Target, HeH/LEM domain-containing protein: MLIKNIKPAVVVLNGMTVLAPMQEAEVADNDAGVLSLVESGHLEVLEQPKSEPPKQEDVTKMTVEQLRQYLTEKGVEFASDAKKENLLALAGAQ
Starting binder, a nanobody: QVQLQESGGGLVQAGGSLRLSCAASGRTFGIDAMGWFRQAPGKEREFVATVIKSIDRYVYADFVKGRFTLSRDNAKNMVYLQMNSLKPEDTAVYYCGAGEGTEYYGSYVYDYYWGQGTQVTVSS

The predicted pose of the binder on its target:
Amino acid sequence: MLIKNIKPAVVVLNGMTVLAPMQEAEVADNDAGVLSLVESGHLEVLEQPKSEPPKQEDVTKMTVEQLRQYLTEKGVEFASDAKKENLLALAGAQ
Amino acid sequence: QVQLQESGGGLVQAGGSLRLSCAASGRTFGIDAMGWFRQAPGKEREFVATVIKSIDRYVYADFVKGRFTLSRDNAKNMVYLQMNSLKPEDTAVYYCGAGEGTEYYGSYVYDYYWGQGTQVTVSS
């Protein structure tokens, strides 16, 4: 995930990486500090991570495209014309 | 409220040097970051340099290229910006900034309080 410091503030990530204003860094997609700073508006995401599937409880909220990506990453085969309910059934088996 | 007093600005010929000083007073407890920003006419305020005292880290903007050196005196709550090899492009109001860290899951944000600024003018 590529992020940018968009405020006239200095950000120190996990005591190691210092981002001066307008500087960019590649960071982990799941860093709680980074995600919190994006939510608070101190960091802007310039390059989104690839869509990750939701948690299992969130599978029903996925689009058809997200379900296909999820199943492909899991190595699960599905028909090219599979409908959402078919994809959901396959995702629920994981 | 923290109060910041800049000094040391002025008119200097290209290739010359100036040393800026900034003294922090008032509510200074917890201040961990001190540094300098600048604003030229018609431009946005831009970062120059800062120190984060707790981790002893000095950070400079890319345009500095070793021409400016930040130093500090913790006992006096002061920072100094030694500016060498000055160029007409360095002409700006230089603002001292100070701030304390806000923690976000082991990371920190230093929002700066600003002084009134000191004018630096570099003639060709």

Residues are numbered sequentially along each chain shown, not by an antibody scheme. No laboratory measurements were used here: the structures and the binding outcomes alike are computational predictions.

The site on the target is largely greasy. A strand running from Ala9 to Leu13 offers a row of aliphatic side chains and exposed backbone, and Val18 lies close by. A helical face adds Ala32, Gly33, Ser36, Leu37 and Ser40. Polar chances are fewer: Asn14, Asp31 and His42, all in loops. The starting nanobody met this surface mostly with its third CDR loop, residues 104 to 112. Its Tyr108 and Tyr110 paired backbone to backbone with target Val12 and Val10. CDR2 touched Val10, Val12 and Val18, and framework residues Phe37 and Phe47 rested near Pro21.

Trial 1 made three substitutions in CDR3, Tyr104His/Tyr110Met/Tyr112Asp. In the starting design, Tyr104 lay against target Ser36 and Leu37, Tyr110 covered Val10 and Val12 as well as pairing with the Val10 backbone, and Tyr112 sat on Val10. Predicted binding was reduced, and the starting design remained the running best. The new side chains could not be placed reliably. A likely factor is the loss of aromatic surface over a greasy patch, though the three changes cannot be separated.

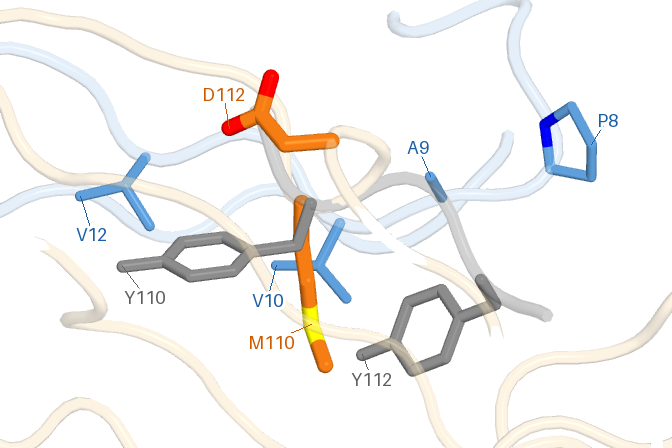
Tyr110Met and Tyr112Asp beside target Pro8, Ala9, Val10 and Val12, with the old side chains gray, the new ones orange and the target's residues blue. Here and below, any dashes link polar atoms that lie close in one sampled model; the text counts only contacts that most of the models share.

Trial 2 combined Tyr108Lys/Tyr112Ile. Tyr108 held target Val12 through its backbone, while Tyr112 covered Val10. The variant came out behind in the prediction and was not carried forward. Lys108 kept the backbone bond to Val12, but Ile112 only grazed Pro8, and Tyr104 lost its contact with Ser36. The smaller, non-aromatic side chain at 112 probably covered the strand less well.

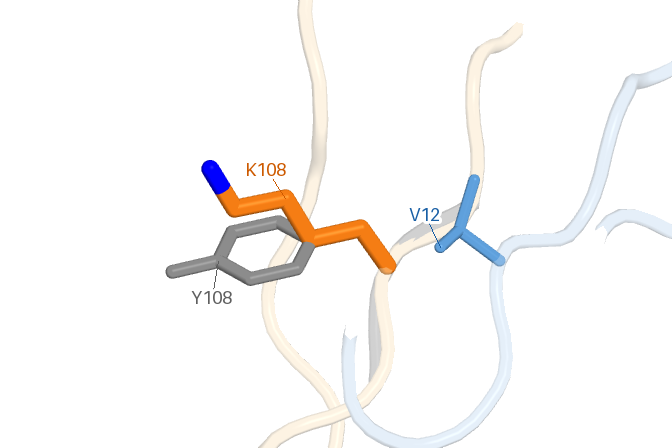
Tyr108Lys beside target Val12.

Trial 3 paired Lys53Ile in CDR2 with Ser107Ala in CDR3. Lys53 had no steady contact with the target; the Ser107 side chain touched Leu13 and hydrogen-bonded to the backbone of Asn14. Predicted binding was essentially unchanged, so the running best stayed in place. Ile53 also found no contact, and Ala107, which has no hydroxyl to form that bond, moved onto Gly33. The serine's bond apparently counted for little in the prediction, unless the other substitution hid its loss.

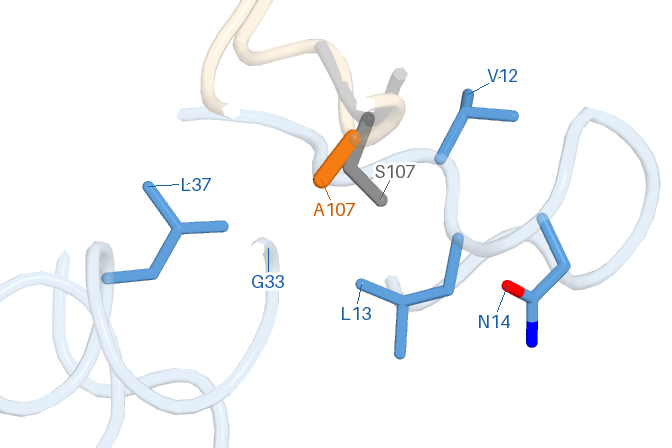
Ser107Ala beside target Val12, Leu13, Asn14, Gly33 and Leu37.

Trial 4 tested Thr50Ile/Tyr110Ser. Thr50, in CDR2, touched target Val10, the same residue that Tyr110 covered and paired with from CDR3. The double variant was expected to be a much weaker binder, and the starting design was kept. Neither new residue had a dependable position. Serine is far smaller than tyrosine and would leave much of the valine surface bare, which may account for part of the drop.

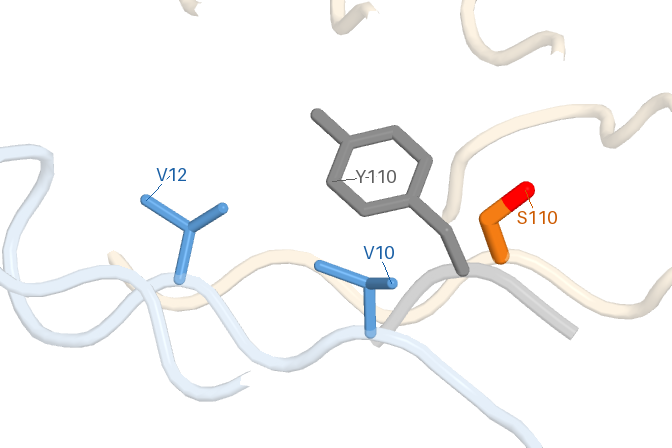
Tyr110Ser, with the variant laid onto the earlier design's pose, beside target Val10 and Val12.

Trial 5 brought in Val59Ala/Tyr108Ile. Val59, in CDR2, rested on target Val18, and Tyr108 made its backbone pairing with Val12. Predicted affinity was about the same, and the running best did not change. Ala59 still reached Val18 and Ile108 still paired with Val12. The pairing uses the binder's backbone, which would explain why the side chain at 108 could change without much effect here.

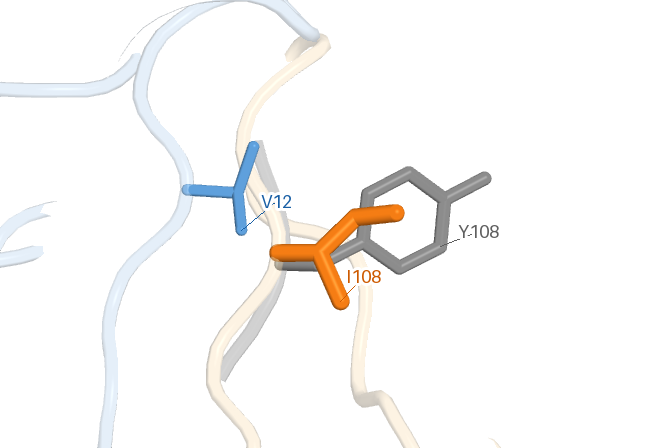
Tyr108Ile, with the old binder laid onto the new pose, beside target Val12.

Trial 6 joined Thr50Arg to Tyr108Phe, again altering the CDR2 contact with target Val10 and the CDR3 residue paired with Val12. Predicted binding was greatly reduced, and the variant was dropped. No trustworthy contacts came with it. Arginine is long and charged, a poor match for Val10, so position 50 is the likelier source of trouble, though the pair was not separated.

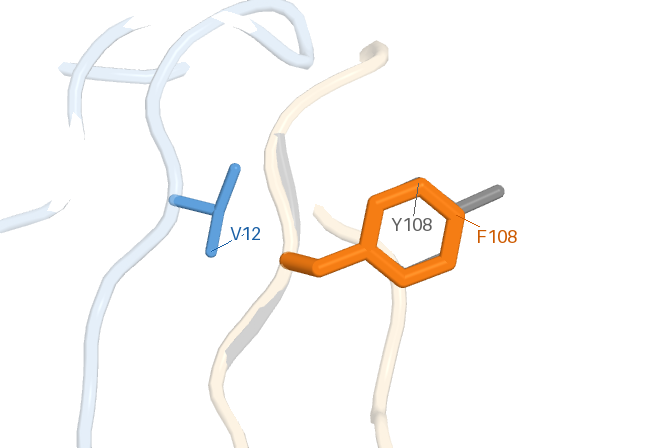
Tyr108Phe beside target Val12.

Trial 7 made the substitutions Ile55Pro/Asp111Glu. Ile55, in CDR2, lay on target Val12, while Asp111, near the end of CDR3, only brushed Ala9 and His42. The prediction put the variant level with the running best, which stayed the starting design. Pro55 held on to Val12, and Glu111 gained a hydrogen bond to His42. The longer acid probably reached the histidine more easily, but with no visible gain overall.

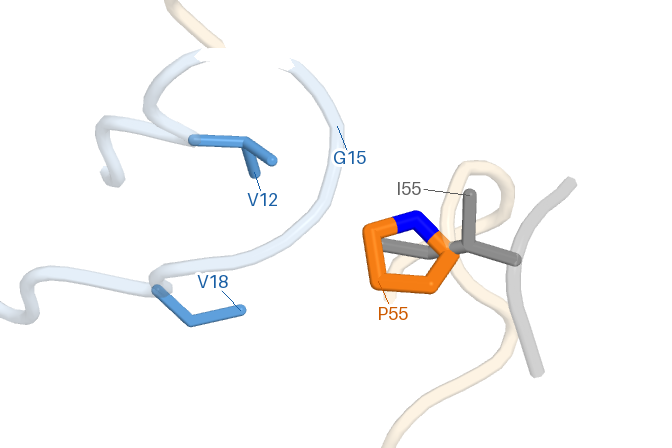
Ile55Pro beside target Val12, Gly15 and Val18.

Trial 8 changed Val109Phe/Asp111Met. Val109 sat against target Leu37 and His42, next to the light touch of Asp111 on Ala9 and His42. The variant came out far behind in the prediction and was set aside. Its side chains had no reliable placement, so the contacts do not explain the result. Phenylalanine may simply have been too bulky for the space valine filled.

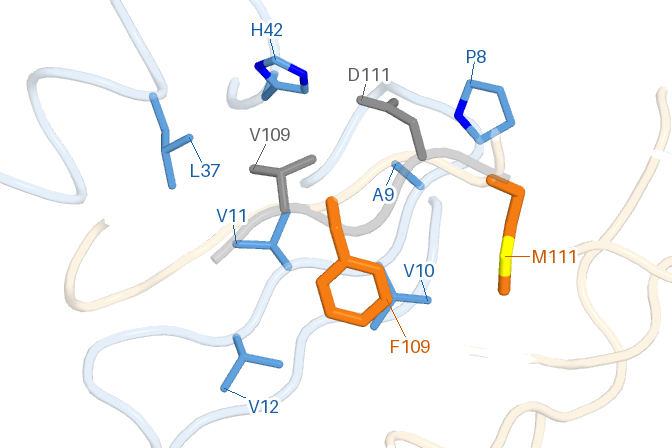
Val109Phe and Asp111Met, with the variant laid onto the earlier design's pose, beside target residues from Pro8 to Val12, Leu37 and His42.

Trial 9 introduced Gly106Gln/Ser107His. Gly106 had only slight contact with target Asn14 and Gly15, and Ser107 touched Leu13 and bonded to the Asn14 backbone. Predicted binding was improved, and this design became the running best. His107 kept the bond to the Asn14 backbone, added one to Asp31, and spread over Leu13, Asn14, Gly33 and Val34; Gln106 paired with Asn14 through its backbone. Tyr105 shifted from Ser36 to Gly33. Histidine's ring offers both surface and polar atoms, which probably suited this mixed corner.

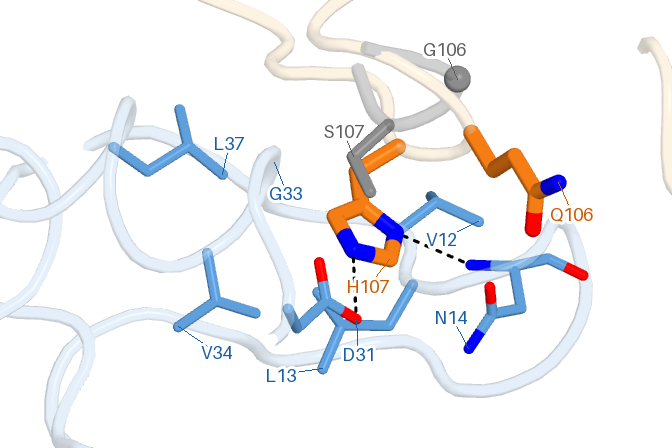
Ser107His and Gly106Gln beside target Val12, Leu13, Asn14, Asp31, Gly33, Val34 and Leu37.

Trial 10, built on that new design, tried Tyr104Phe/Tyr110Arg. Tyr104 now touched only target Leu37, while Tyr110 still covered Val10 and Val12 and paired with the Val10 backbone. Predicted affinity was far lower, and the trial 9 design stayed in the lead. No dependable contacts were seen for either new residue. A charged arginine over two valines is the more obvious mismatch, since phenylalanine differs from tyrosine only by a hydroxyl.

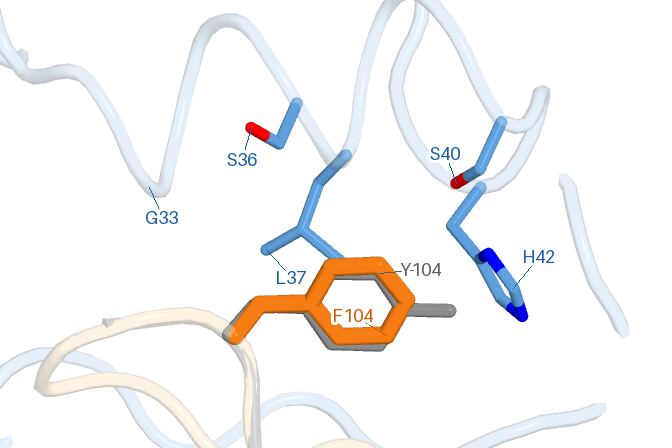
Tyr104Phe beside target Gly33, Ser36, Leu37, Ser40 and His42.

Trial 11 put Arg57Val in CDR2 together with Tyr110Ser. The Arg57 side chain hydrogen-bonded to the backbone of target Met16 and lay along Val18; Tyr110 had its usual place on Val10 and Val12. The variant was expected to be a much weaker binder and was not kept. Its pose was too uncertain to read. Valine cannot make arginine's side-chain bond, and serine gives up the aromatic cover, so either change could have contributed.

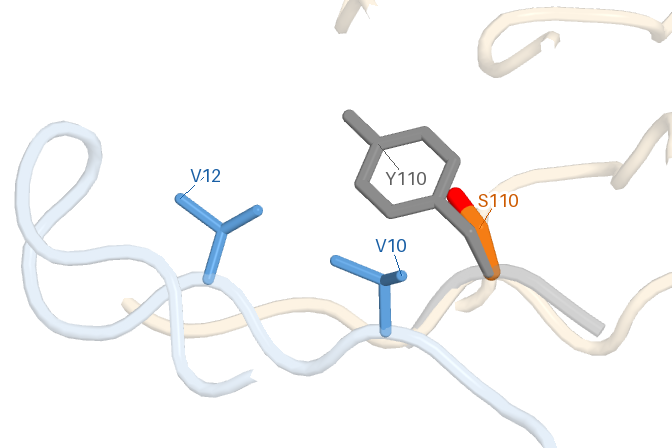
Tyr110Ser beside target Val10 and Val12.

Trial 12 combined Gln106Tyr/Tyr112Val. Gln106 was paired with target Asn14 through its backbone, and Tyr112 lay over Ala9 and Val10. Predicted binding fell sharply, leaving the trial 9 design as the running best. The new side chains could not be located with confidence. Valine covers much less surface than tyrosine, and a bulky ring at 106 may have crowded the turn; the trial does not tell the two apart.

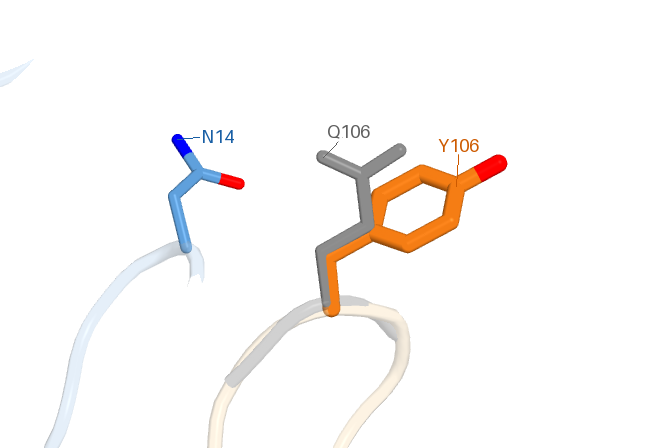
Gln106Tyr beside target Asn14.

Trial 13 made the substitutions Glu103Arg/Tyr104Trp. Glu103 had no steady contact with the target, and Tyr104 touched Leu37. The variant came out ahead in the prediction and became the running best. Trp104 reached across Ser36, Leu37, Ser40 and His42, while Arg103 still touched nothing steadily. Gln106 exchanged its backbone pairing for a side-chain hydrogen bond to Asn14. The broader ring of tryptophan probably covered more of the helical face, though a part for the charge change at 103 cannot be excluded.

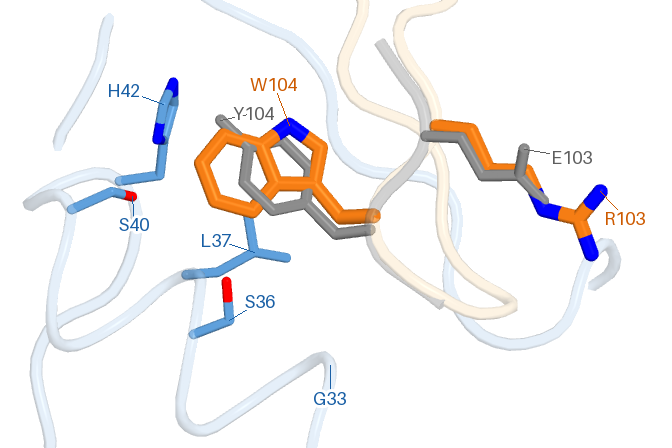
Tyr104Trp and Glu103Arg beside target Gly33, Ser36, Leu37, Ser40 and His42.

Trial 14 carried Gly99Ala/Tyr108Leu/Tyr110Trp. Gly99 had no steady target contact, Tyr108 paired with the Val12 backbone, and Tyr110 paired with the Val10 backbone while its ring touched only Val12. Predicted affinity was higher, and this design took over as the running best. Both backbone pairings survived. Trp110 covered Val10 as well as Val12, Val109 reached Val11, and Asp111 formed a hydrogen bond to His42. Extra aromatic surface at 110 is a plausible reason, but the three changes were tested only together.

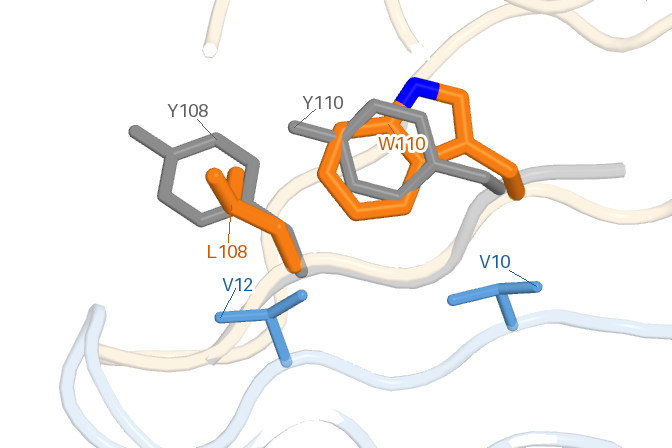
Tyr110Trp and Tyr108Leu beside target Val10 and Val12.

Trial 15 tested Trp110Tyr/Asp111Glu on this design. Trp110 lay over target Val10 and Val12, and Asp111 bonded to His42 and rested against it. Predicted binding was reduced, so the trial 14 design was retained. Tyr110 kept the backbone pairing but touched only Val12, and Glu111 kept just its hydrogen bond. Tyr112 also lost a backbone pairing with Pro8. The smaller ring at 110 probably gave up useful cover.

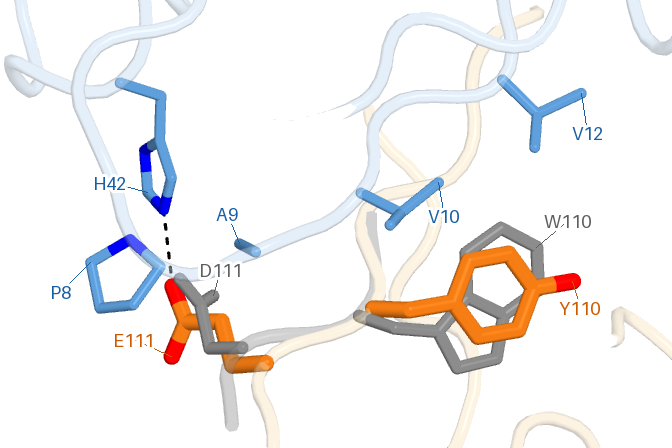
Trp110Tyr and Asp111Glu beside target Pro8, Ala9, Val10, Val12 and His42.

Trial 16 altered three CDR3 positions, Tyr105Val/Leu108Tyr/Tyr112Asn. Tyr105 sat on target Ala32 and Gly33, Leu108 paired with the Val12 backbone, and Tyr112 paired with the Pro8 backbone while covering Ala9 and Val10. The prediction placed the variant far behind, and it was not carried forward. No contacts could be assigned with confidence. Two aromatic side chains were lost from the contact surface, which may have mattered more than the change at 108.

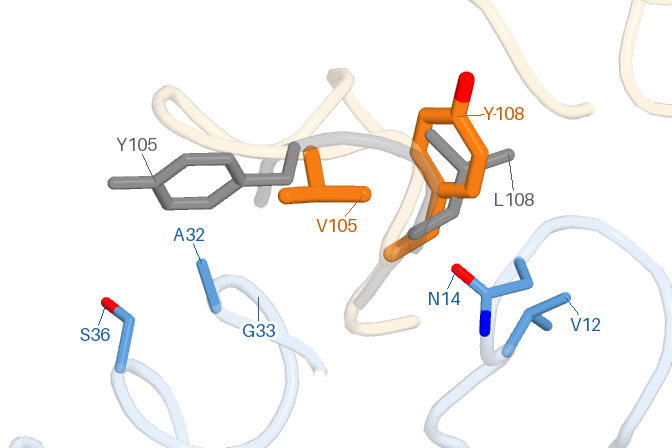
Leu108Tyr and Tyr105Val beside target Val12, Asn14, Ala32, Gly33 and Ser36.

Trial 17 paired Gln106Asn/Leu108Trp. The Gln106 side chain hydrogen-bonded to target Asn14 and Asp31, and Leu108 held the Val12 backbone. Predicted binding was practically unchanged, and the trial 14 design stayed the running best. Asn106 paired with Asn14 through its backbone instead, and Trp108 kept the Val12 pairing. Asparagine's shorter side chain may explain the lost side-chain bonds, which seemed to cost little overall.

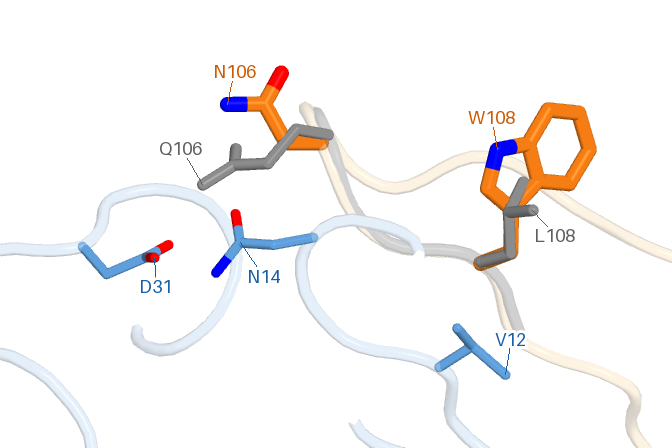
Gln106Asn and Leu108Trp beside target Val12, Asn14 and Asp31.

Trial 18 replaced both polar contacts with His107Leu/Asp111His. His107 bonded to target Asp31 and to the Asn14 backbone and lay over Leu13, Asn14, Gly33 and Val34; Asp111 bonded to His42. Predicted affinity was much lower, and the variant was discarded. Neither new side chain settled in a reliable position. Leucine cannot form histidine's hydrogen bonds, and histidine at 111 removes the acid facing His42, so both changes are suspects.

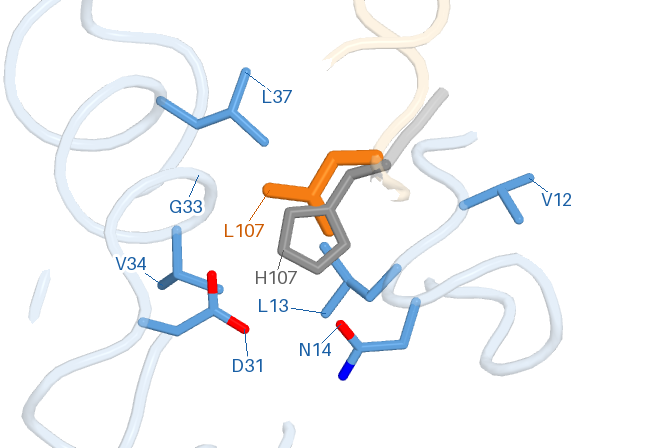
His107Leu beside target Val12, Leu13, Asn14, Asp31, Gly33, Val34 and Leu37.

Trial 19 made the substitutions Leu108Pro/Tyr112His. Leu108 was paired with the target's Val12 backbone, and Tyr112 with that of Pro8, its ring lying on Ala9 and Val10. The variant was expected to be a far weaker binder, so the trial 14 design remained the running best. Its contacts could not be read. Proline lacks a backbone N–H and stiffens the chain, which may have disturbed the pairing at 108; the smaller ring at 112 may have added to the loss.

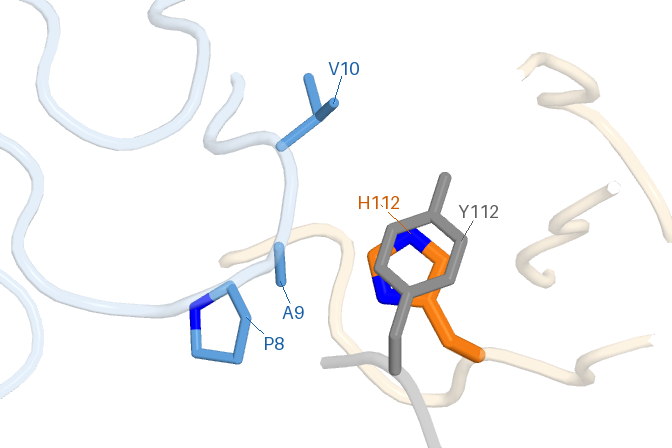
Tyr112His beside target Pro8, Ala9 and Val10.

The overall best was therefore the trial 14 design, which carried the substitutions from trials 9, 13 and 14 and was predicted to bind far better than the start. Its modelled interface is only moderately confident.

Final design: QVQLQESGGGLVQAGGSLRLSCAASGRTFGIDAMGWFRQAPGKEREFVATVIKSIDRYVYADFVKGRFTLSRDNAKNMVYLQMNSLKPEDTAVYYCGAAEGTRWYQHLVWDYYWGQGTQVTVSS

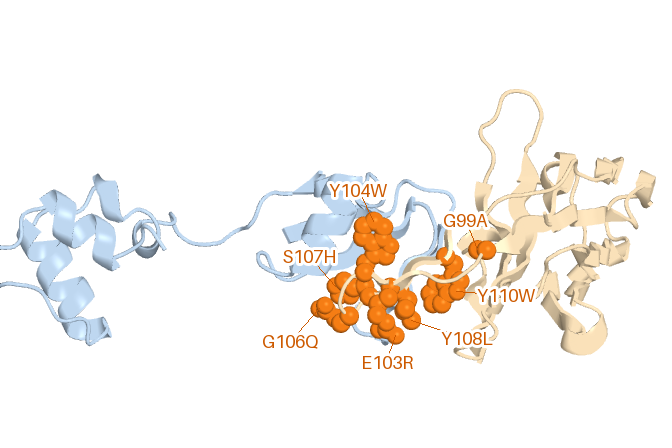
The whole final complex, with the target pale blue, the binder pale orange and the side chains that differ from the start shown as orange spheres.

What this target wants from a binder, as far as the predictions go, is a CDR3 that pairs with the strand's backbone and lays broad aromatic side chains over its valines and the neighboring helix. Position 110 carries much of this. The predictions favor a large aromatic there, with tryptophan ahead of tyrosine, and serine, arginine and methionine all fell behind, though always alongside other changes. Position 112 favors tyrosine: aspartate, isoleucine, valine, asparagine and histidine each appeared only in losing combinations. At 104, tryptophan gave the widest cover of the helix around Leu37, while tyrosine at 105 is best kept on the evidence of one combined trial.

The polar corner asks for something different. Histidine at 107 can serve Asp31, Asn14 and the greasy residues beside them; alanine in place of the original serine was neutral, and leucine in place of histidine came with a large loss. Position 106 accepted glutamine or asparagine, but tyrosine there accompanied a steep drop. An acid at 111 suits His42, with aspartate the safer choice, whereas methionine and histidine appeared only in heavy losses.

Position 108 works mainly through its backbone. Leucine, isoleucine and tryptophan were all tolerated or better, but proline is best avoided. Valine at 109 and threonine at 50 are worth leaving alone, since every variant that changed them was predicted to be far weaker, always with a second substitution present. CDR2 positions 55 and 59 looked more forgiving. The main things to avoid are charged or small side chains over Val10 and Val12, and changes that disturb the backbone pairing along that strand.